Side-chain swaps in a minibinder against a DinB-like protein

The target was a DinB-like domain-containing protein from Deinococcus koreensis. Its binding site combined a helical face, where aliphatic side chains lay among glutamates and arginines, with neighboring loops rich in proline. All structures and outcomes described here were computed, and none was measured in an experiment.

The target sequence was: MPAPLPSGSPQVPGTRPDTGPAAALAHELGALEAHLRTRQADWQRPQPGRAWSPAQEAEHVILIGEAGRRAIRLLLSERELRPLPHVPGTLREGRRQAPEFAQPGEAGLAWGELETAWAAHRAALLELAAGVHDRPGRTLWHPFLGEIGAVAWLNSLTAHVRHHRELLEAGARA

The starting binder, 63 residues long, was: QEEISLKEYAYELYNLLKMMMTDEDDTESKSKATRKINKRLMKNFEKFIKKLAKNGGGKKFKF

Modelled complex:
Amino acid sequence: MPAPLPSGSPQVPGTRPDTGPAAALAHELGALEAHLRTRQADWQRPQPGRAWSPAQEAEHVILIGEAGRRAIRLLLSERELRPLPHVPGTLREGRRQAPEFAQPGEAGLAWGELETAWAAHRAALLELAAGVHDRPGRTLWHPFLGEIGAVAWLNSLTAHVRHHRELLEAGARA
Amino acid sequence: QEEISLKEYAYELYNLLKMMMTDEDDTESKSKATRKINKRLMKNFEKFIKKLAKNGGGKKFKF
């Protein structure tokens, strides 16, 4: 029977025992998943005022998430890191632009295909998140955040999932 | 500090992503849907790299 671990600072009201980076990611993945289940009726129809359908938006989240997952795996590994040029991401009117490697397919995945790919992605990302930690001197260039370590990379994925969930929710009400 | 051309940047980025992708190169254990995603990521990445190599040459980046 394992001994209880010391809790973090209790001075913030409403702080939960599992408020670390992995818990935040799990929460946002679950919230996005719940919303996607409500979008089957317009799954591949372009959203009002947006270029992407829900299918394309979800595929984009997986593409970014898989790229980020691999970056984090590299940061956690013992492999030698090579310096990367500091190429900043593109902004248009203050908004981050999706990189070319994360562009979804023109039709997006059909619902059954996306559901399968999403489940695998969520499981792999949560498995990775359970062991995420910063290692001294190990950073990789993020186009918008600069040189950041594994924890900040993971937090950037959480923020990205939240952002696209919010966009999808707004598009559903339009 | 060191400067590199867009072409050199493209090669360095390609090598990094290739290394990252080959670490998970067991496609027979993955669903068809997951393989589609991985193919799209790799295809988009290769297209991006080819575009950088074609368009860059003399441009330099600081790191």

The binder's first helix ran past target R70, L74 and R79, while its second lay across target E59, L63, F101 and E113. Its two strands met the target loop around P85 and V87. Each mutant was made from the working design, meaning the best binder found up to that point.

With the swaps L41->F and F61->V, the binder was predicted to bind better. In the second helix, leucine had touched only target L63, whereas phenylalanine also reached A67 and F101. In the second strand, valine gave up the old ring's contact with target V87 and only grazed P85. Neither swap could be credited alone, and both entered the working design.

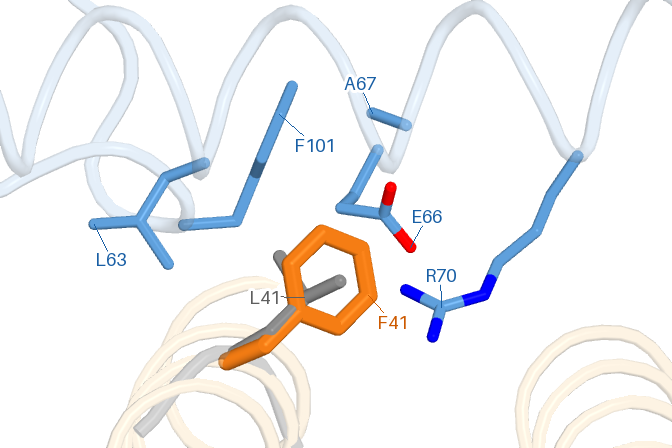
The binder's L41->F swap, with the old side chain in gray, the new one in orange and target L63, E66, A67, R70 and F101 in blue. Here and below, any dashes link polar atoms that lie close in one sampled model; the discussion ignores those that don't recur across predictions.

The mutant carrying L16->Y and K60->E was a far weaker predicted binder than the working design. In the first helix, L16 had rested against target L74 and R79; tyrosine kept L74 but exchanged R79 for R82. Binder position 60, in the second strand, made no lasting contact with either charge, so suspicion fell on the bulkier, more polar tyrosine.

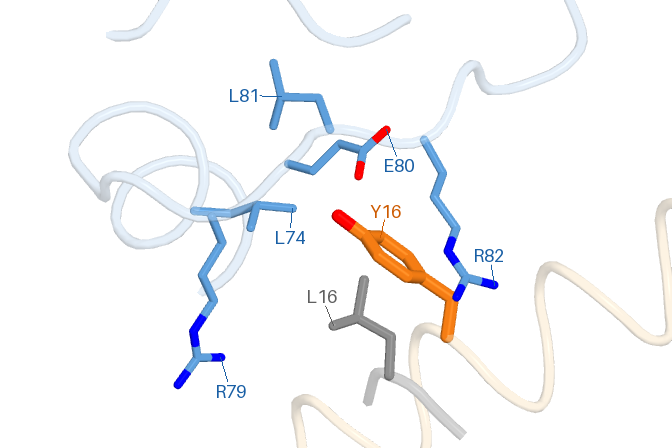
The L16->Y swap beside target L74, R79, E80, L81 and R82.

Modelled binding after L16->Y and K59->Y was weaker. Here the tyrosine at binder position 16 retained target L74 and lost R79 with nothing in its place, while binder loop position 59 stayed clear of the target. As in the preceding mutant, binder L6 left target P85 and binder M20 left target R73, suggesting that the shared swap disturbed the fit beyond its own site.

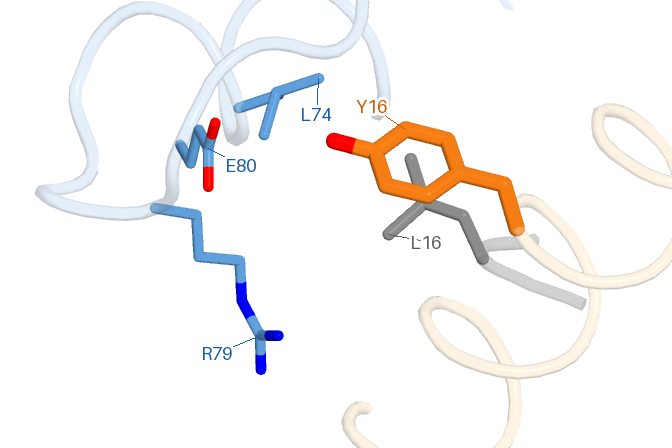
The L16->Y swap with target L74, R79 and E80.

Predicted affinity following E24->G and F41->N turned out far lower. In the first helix, E24 had formed salt bridges with target R69, R70 and R73, and in the second, F41 had covered target L63, A67 and F101. The mutant could not be placed reliably on the target, so its contacts were unknown. Removing the charge and putting a polar amide on a hydrophobic patch were both plausible causes.

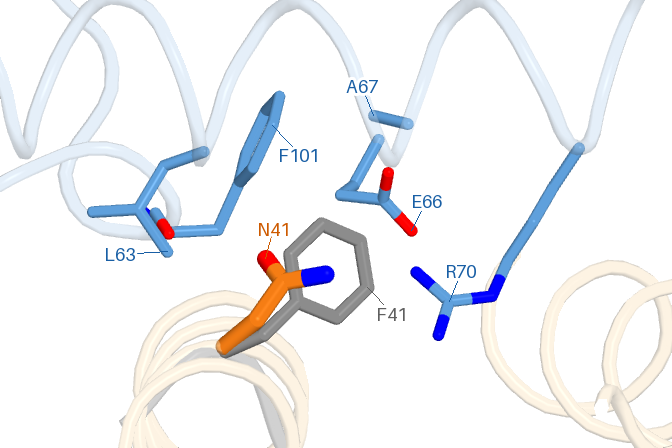
The F41->N swap with target L63, E66, A67, R70 and F101.

The next swaps were M19->E and M20->L, and computed affinity was about maintained. Both lay in the first helix. Glutamate turned the packing of M19 against target R79 into a salt bridge. Leucine kept target L74 but traded packing against R70 and R73 for a backbone hydrogen bond to R73. Gains and losses may have cancelled, and neither swap was kept.

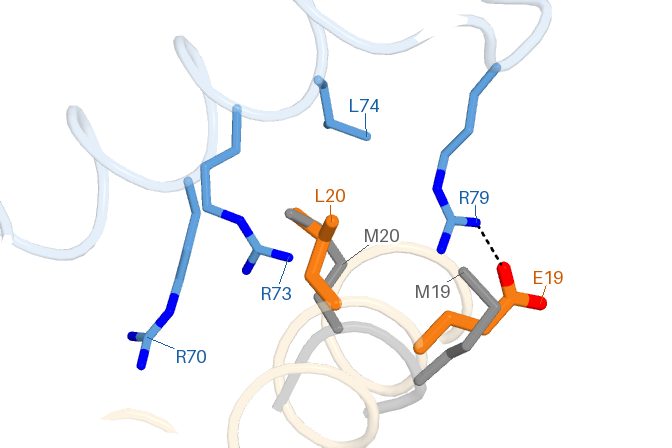
The M20->L and M19->E swaps near target R70, R73, L74 and R79.

When A33->G and F41->L were made, the binder was expected to bind better. In the second helix, A33 had sat against target E113 and T116, which glycine only skimmed. The restored leucine touched target L63 and E66, releasing A67 and F101. Removing a methyl group may have let the helix settle differently, although the swaps were not separated. Both were carried forward, leaving A33->G and F61->V as the only differences from the start.

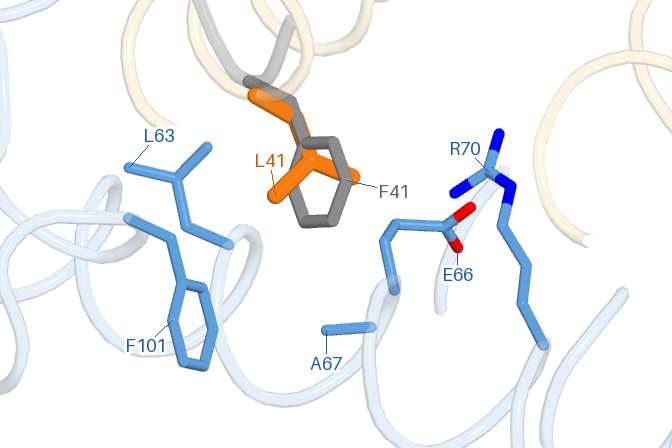
The F41->L swap among target L63, E66, A67, R70 and F101.

The binder with I4->F and E24->Q was a weaker predicted hit than the new working design. In the first strand, phenylalanine lay against target P85 just as isoleucine had. Binder E24 had paired with target R69 and R73 and leaned on R70, but glutamine held none of them. Since glutamine is similar in size but neutral, the lost charge was the likelier cause.

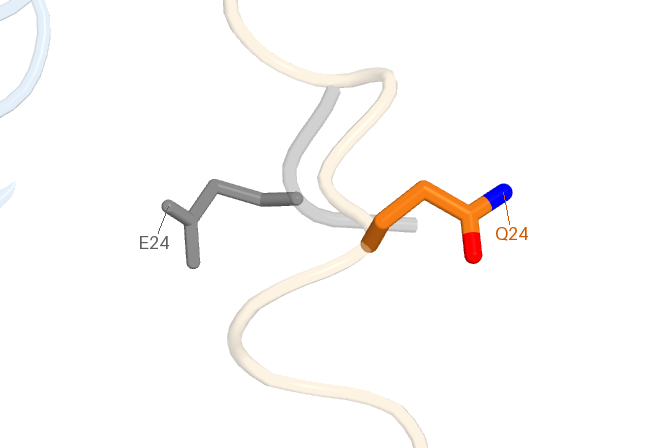
The E24->Q swap, with the old binder laid onto the new pose and no target residue near enough to be drawn.

Binding after E12->S and E24->S was also predicted to be weaker. Both swaps shortened and neutralized acids in the first helix. Binder S12 only brushed target R82, with which E12 had formed a salt bridge, and binder S24 lost the bridges to target R69 and R73. Either loss could have mattered along this arginine-rich surface.

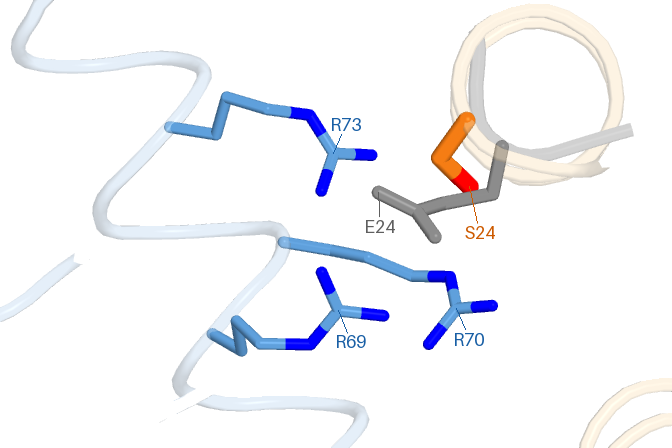
The E24->S swap with target R69, R70 and R73.

Computed affinity following E12->R alone turned out higher. Charge would have suggested otherwise, since a salt bridge to target R82 became a meeting of like charges. However, the arginine packed against R82, as flat guanidinium groups can, and hydrogen-bonded to the backbone of target P83. Binder E8 took over the bridge to R82, and binder L13 gained contact with target L84. This network apparently outweighed the repulsion, and the swap joined the working design.

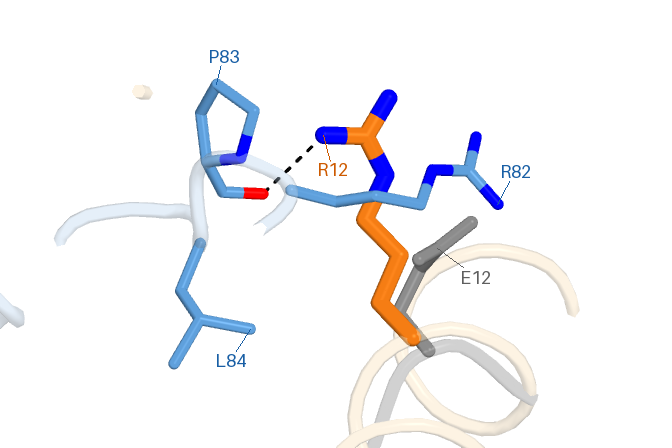
The E12->R swap beside target R82, P83 and L84.

Another mutant combined M20->L with K59->Y, and its predicted affinity worsened sharply. Binder M20 had lain against target A67 and R70, with a backbone hydrogen bond to R70, whereas leucine made only glancing contact with R79. Binder position 59 again had no steady partner. The branched leucine may have fitted this pose less well than flexible methionine, although it had been tolerated alongside M19->E in an earlier working design.

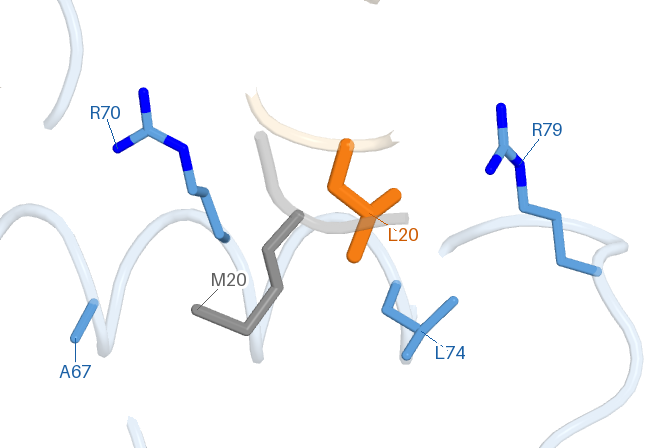
The M20->L swap with target A67, R70, L74 and R79.

With F45->W and F63->I, the binder was predicted to bind worse. Tryptophan in the second helix preserved the contact with target F101. At the binder's C terminus, F63 had spanned target P83, L84 and P85, but isoleucine reached only P83. Aromatic rings stack well on prolines, which could explain the decline, though a cost from tryptophan was not excluded.

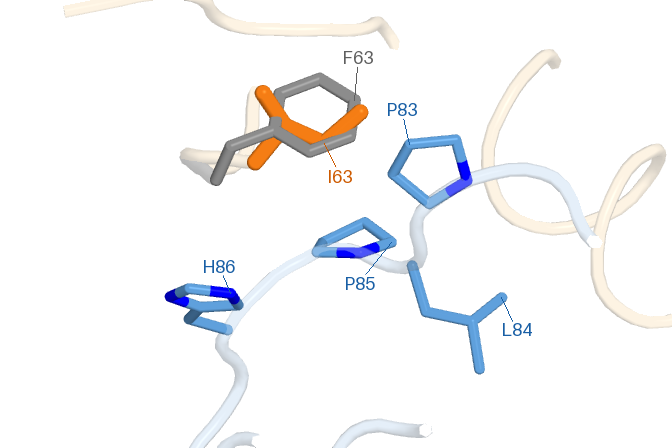
The F63->I swap along target P83, L84, P85 and H86.

The mutant with E24->D was comparable to the working design in predicted binding and was not adopted. By this stage binder E24 had no persistent target contact, and aspartate made none either. Shortening the side chain while keeping its charge appeared to cost little.

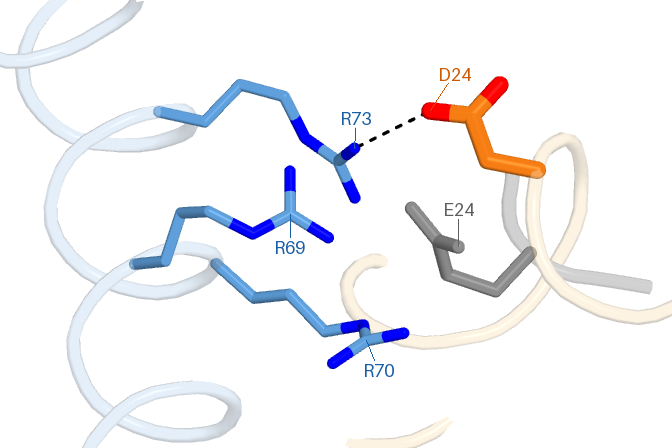
The E24->D swap with target R69, R70 and R73.

Modelled binding after Y9->A and M20->L was weaker. In the first helix, Y9 had touched target P85 and V87, and the small alanine kept only P85. Leucine stayed on target R70, but lost the backbone hydrogen bond and exchanged A67 for L74. Binder R12 also lost its bond to target P83. The cost could not be apportioned between the swaps.

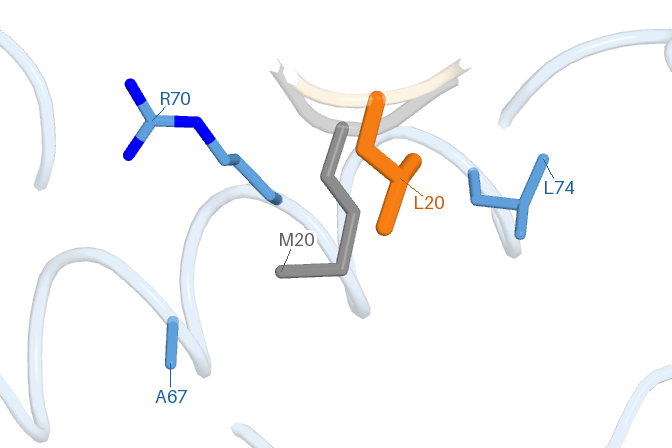
The M20->L swap near target A67, R70 and L74.

Predicted affinity following M19->E alone proved far lower. Methionine had nestled against target L74, R79 and L81, whereas glutamate formed salt bridges with R79 and R82, and binder E8 lost its own bridge to R82. The new ion pairs seemingly could not repay the lost hydrophobic packing. When this swap had been tolerated alongside M20->L, the methionine touched only target R79 and perhaps had less to lose.

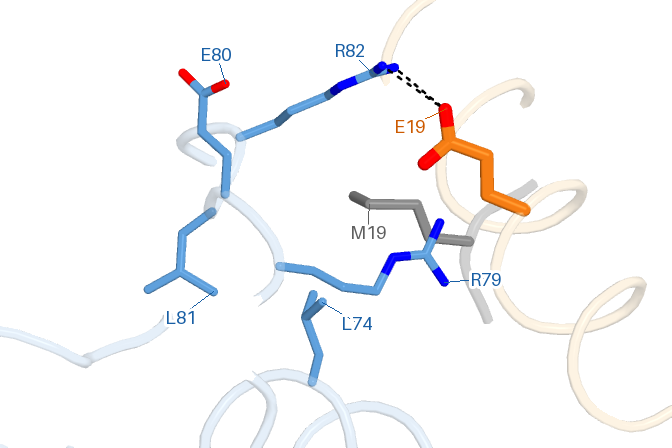
The M19->E swap among target L74, R79, E80, L81 and R82.

The swaps E24->D and F48->Y came next, and expected affinity was roughly maintained. This time aspartate formed salt bridges with target R69, R70 and R73, though it also approached the like-charged E66. In the second helix, tyrosine pressed against target E100, which phenylalanine had scarcely reached. The added contacts brought no clear benefit, and the working design stood.

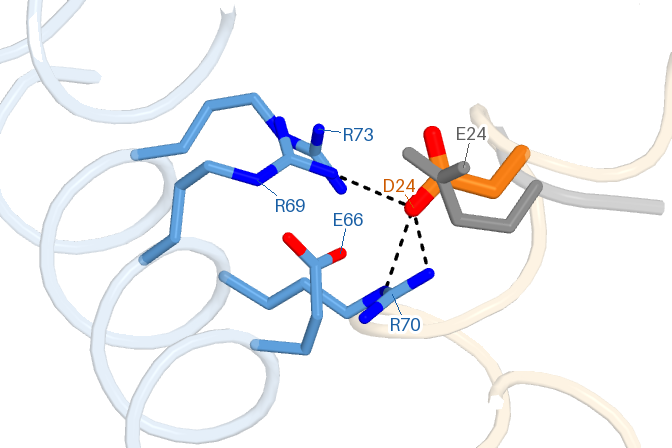
The E24->D swap with target E66, R69, R70 and R73.

When L16->Y was made alone, the binder was predicted to bind far worse. Leucine had only lightly touched target L74 and L84, while tyrosine lay against L74 and R82. Binder E8 lost its bridge to target R82, and binder R12 its hydrogen bond to target P83. The tyrosine was thus enough to cause a decline, probably because its bulk disturbed the seating of the first helix.

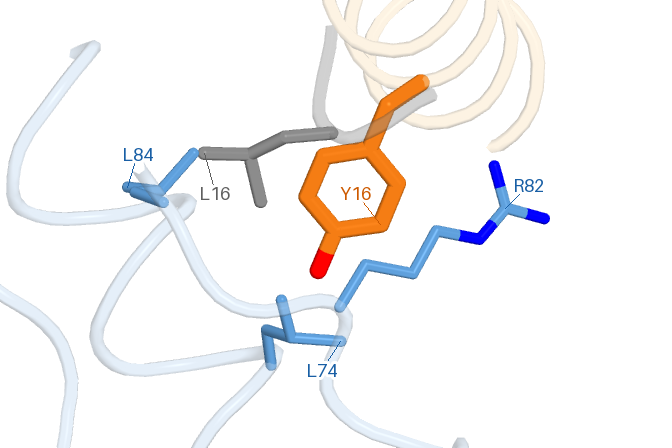
The L16->Y swap beside target L74, R82 and L84.

The binder with M20->V was a weaker predicted hit than the working design. Valine still touched target R70 but lost A67 and the backbone hydrogen bond, and binder N38 no longer bonded to R70. A short, beta-branched residue probably could not match the reach of methionine, and it is also less suited to a helix.

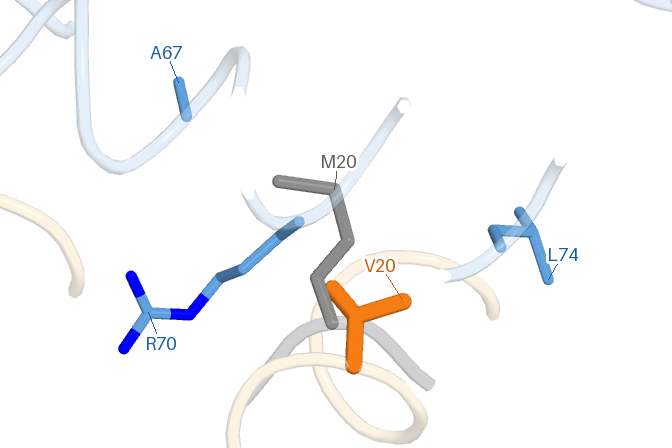
The M20->V swap near target A67, R70 and L74.

Computed binding after D23->P and F48->Y was about the same. Position 23, in the binder's first helix, had no stable target contact before or after, and the helix-breaking tendency of proline carried no evident penalty. Tyrosine again firmed up the contact with target E100 without a clear gain. Neither swap was retained.

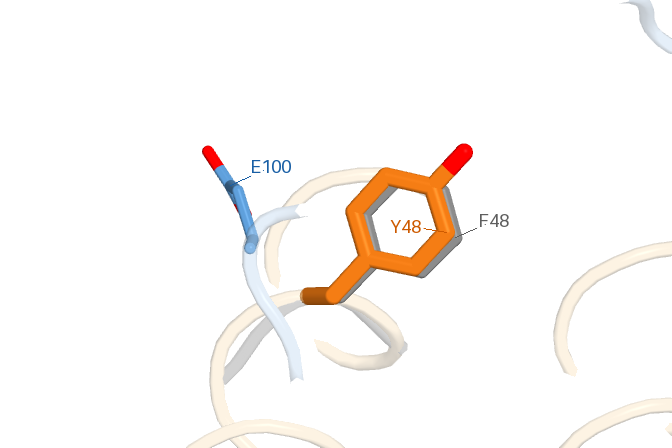
The F48->Y swap beside target E100.

Predicted affinity following L16->Y and K62->P turned out far lower. Tyrosine pressed on target L74, which leucine had only grazed, and the bonds from binder E8 and R12 to target R82 and P83 again disappeared. In the second strand, K62 had shared a backbone hydrogen bond with target H86. Proline, which lacks an amide hydrogen and fits strands poorly, lost it. Its separate cost remained unknown, because L16->Y alone had already caused a large decline.

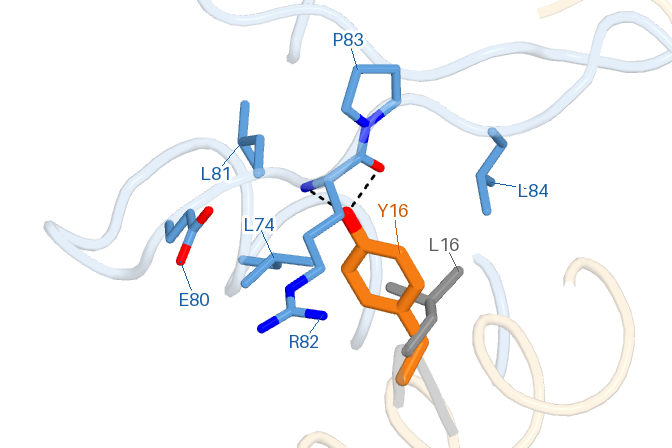
The L16->Y swap with target L74 and the target loop from E80 to L84.

The best design overall carried E12->R, A33->G and F61->V. It was predicted to bind far better than the start, with a confidently modelled interface, and its sequence was: QEEISLKEYAYRLYNLLKMMMTDEDDTESKSKGTRKINKRLMKNFEKFIKKLAKNGGGKKVKF

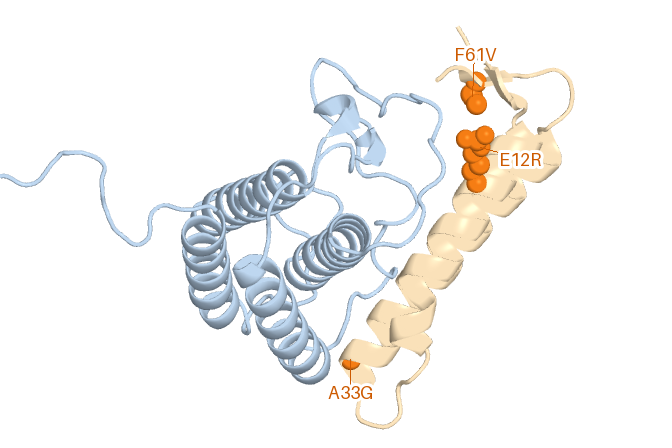
The whole final complex, with the target in pale blue, the binder in pale orange and the side chains that differ from the start as orange spheres.

Taken together, the predictions favored a first helix with flexible, nonpolar methionines at binder positions 19 and 20, the former against target L74, R79 and L81 and the latter against A67 and R70. They preferred leucine to tyrosine at binder position 16, and arginine at 12, bonding to the backbone of target P83 while binder E8 paired with target R82. Evidence from paired swaps, and therefore less certain, supported binder aromatics at 9 and 63 and valine at 61 around target P85, with glycine at 33, leucine at 41 and an acid at 24. Binder K62 supplied a backbone bond to target H86, while binder K36, I37, R40 and N44 engaged target E113, I62, E59 and F101, respectively, but were never varied.

The predictions disfavored tyrosine at binder position 16, glutamate in place of a well-packed M19 and valine at 20, and more tentatively leucine at 20, a neutral residue at 24 and asparagine at 41. Extra salt bridges were no guarantee of improvement. On this target, the models favored charged contacts that left the neighboring hydrophobic packing and backbone hydrogen bonds intact.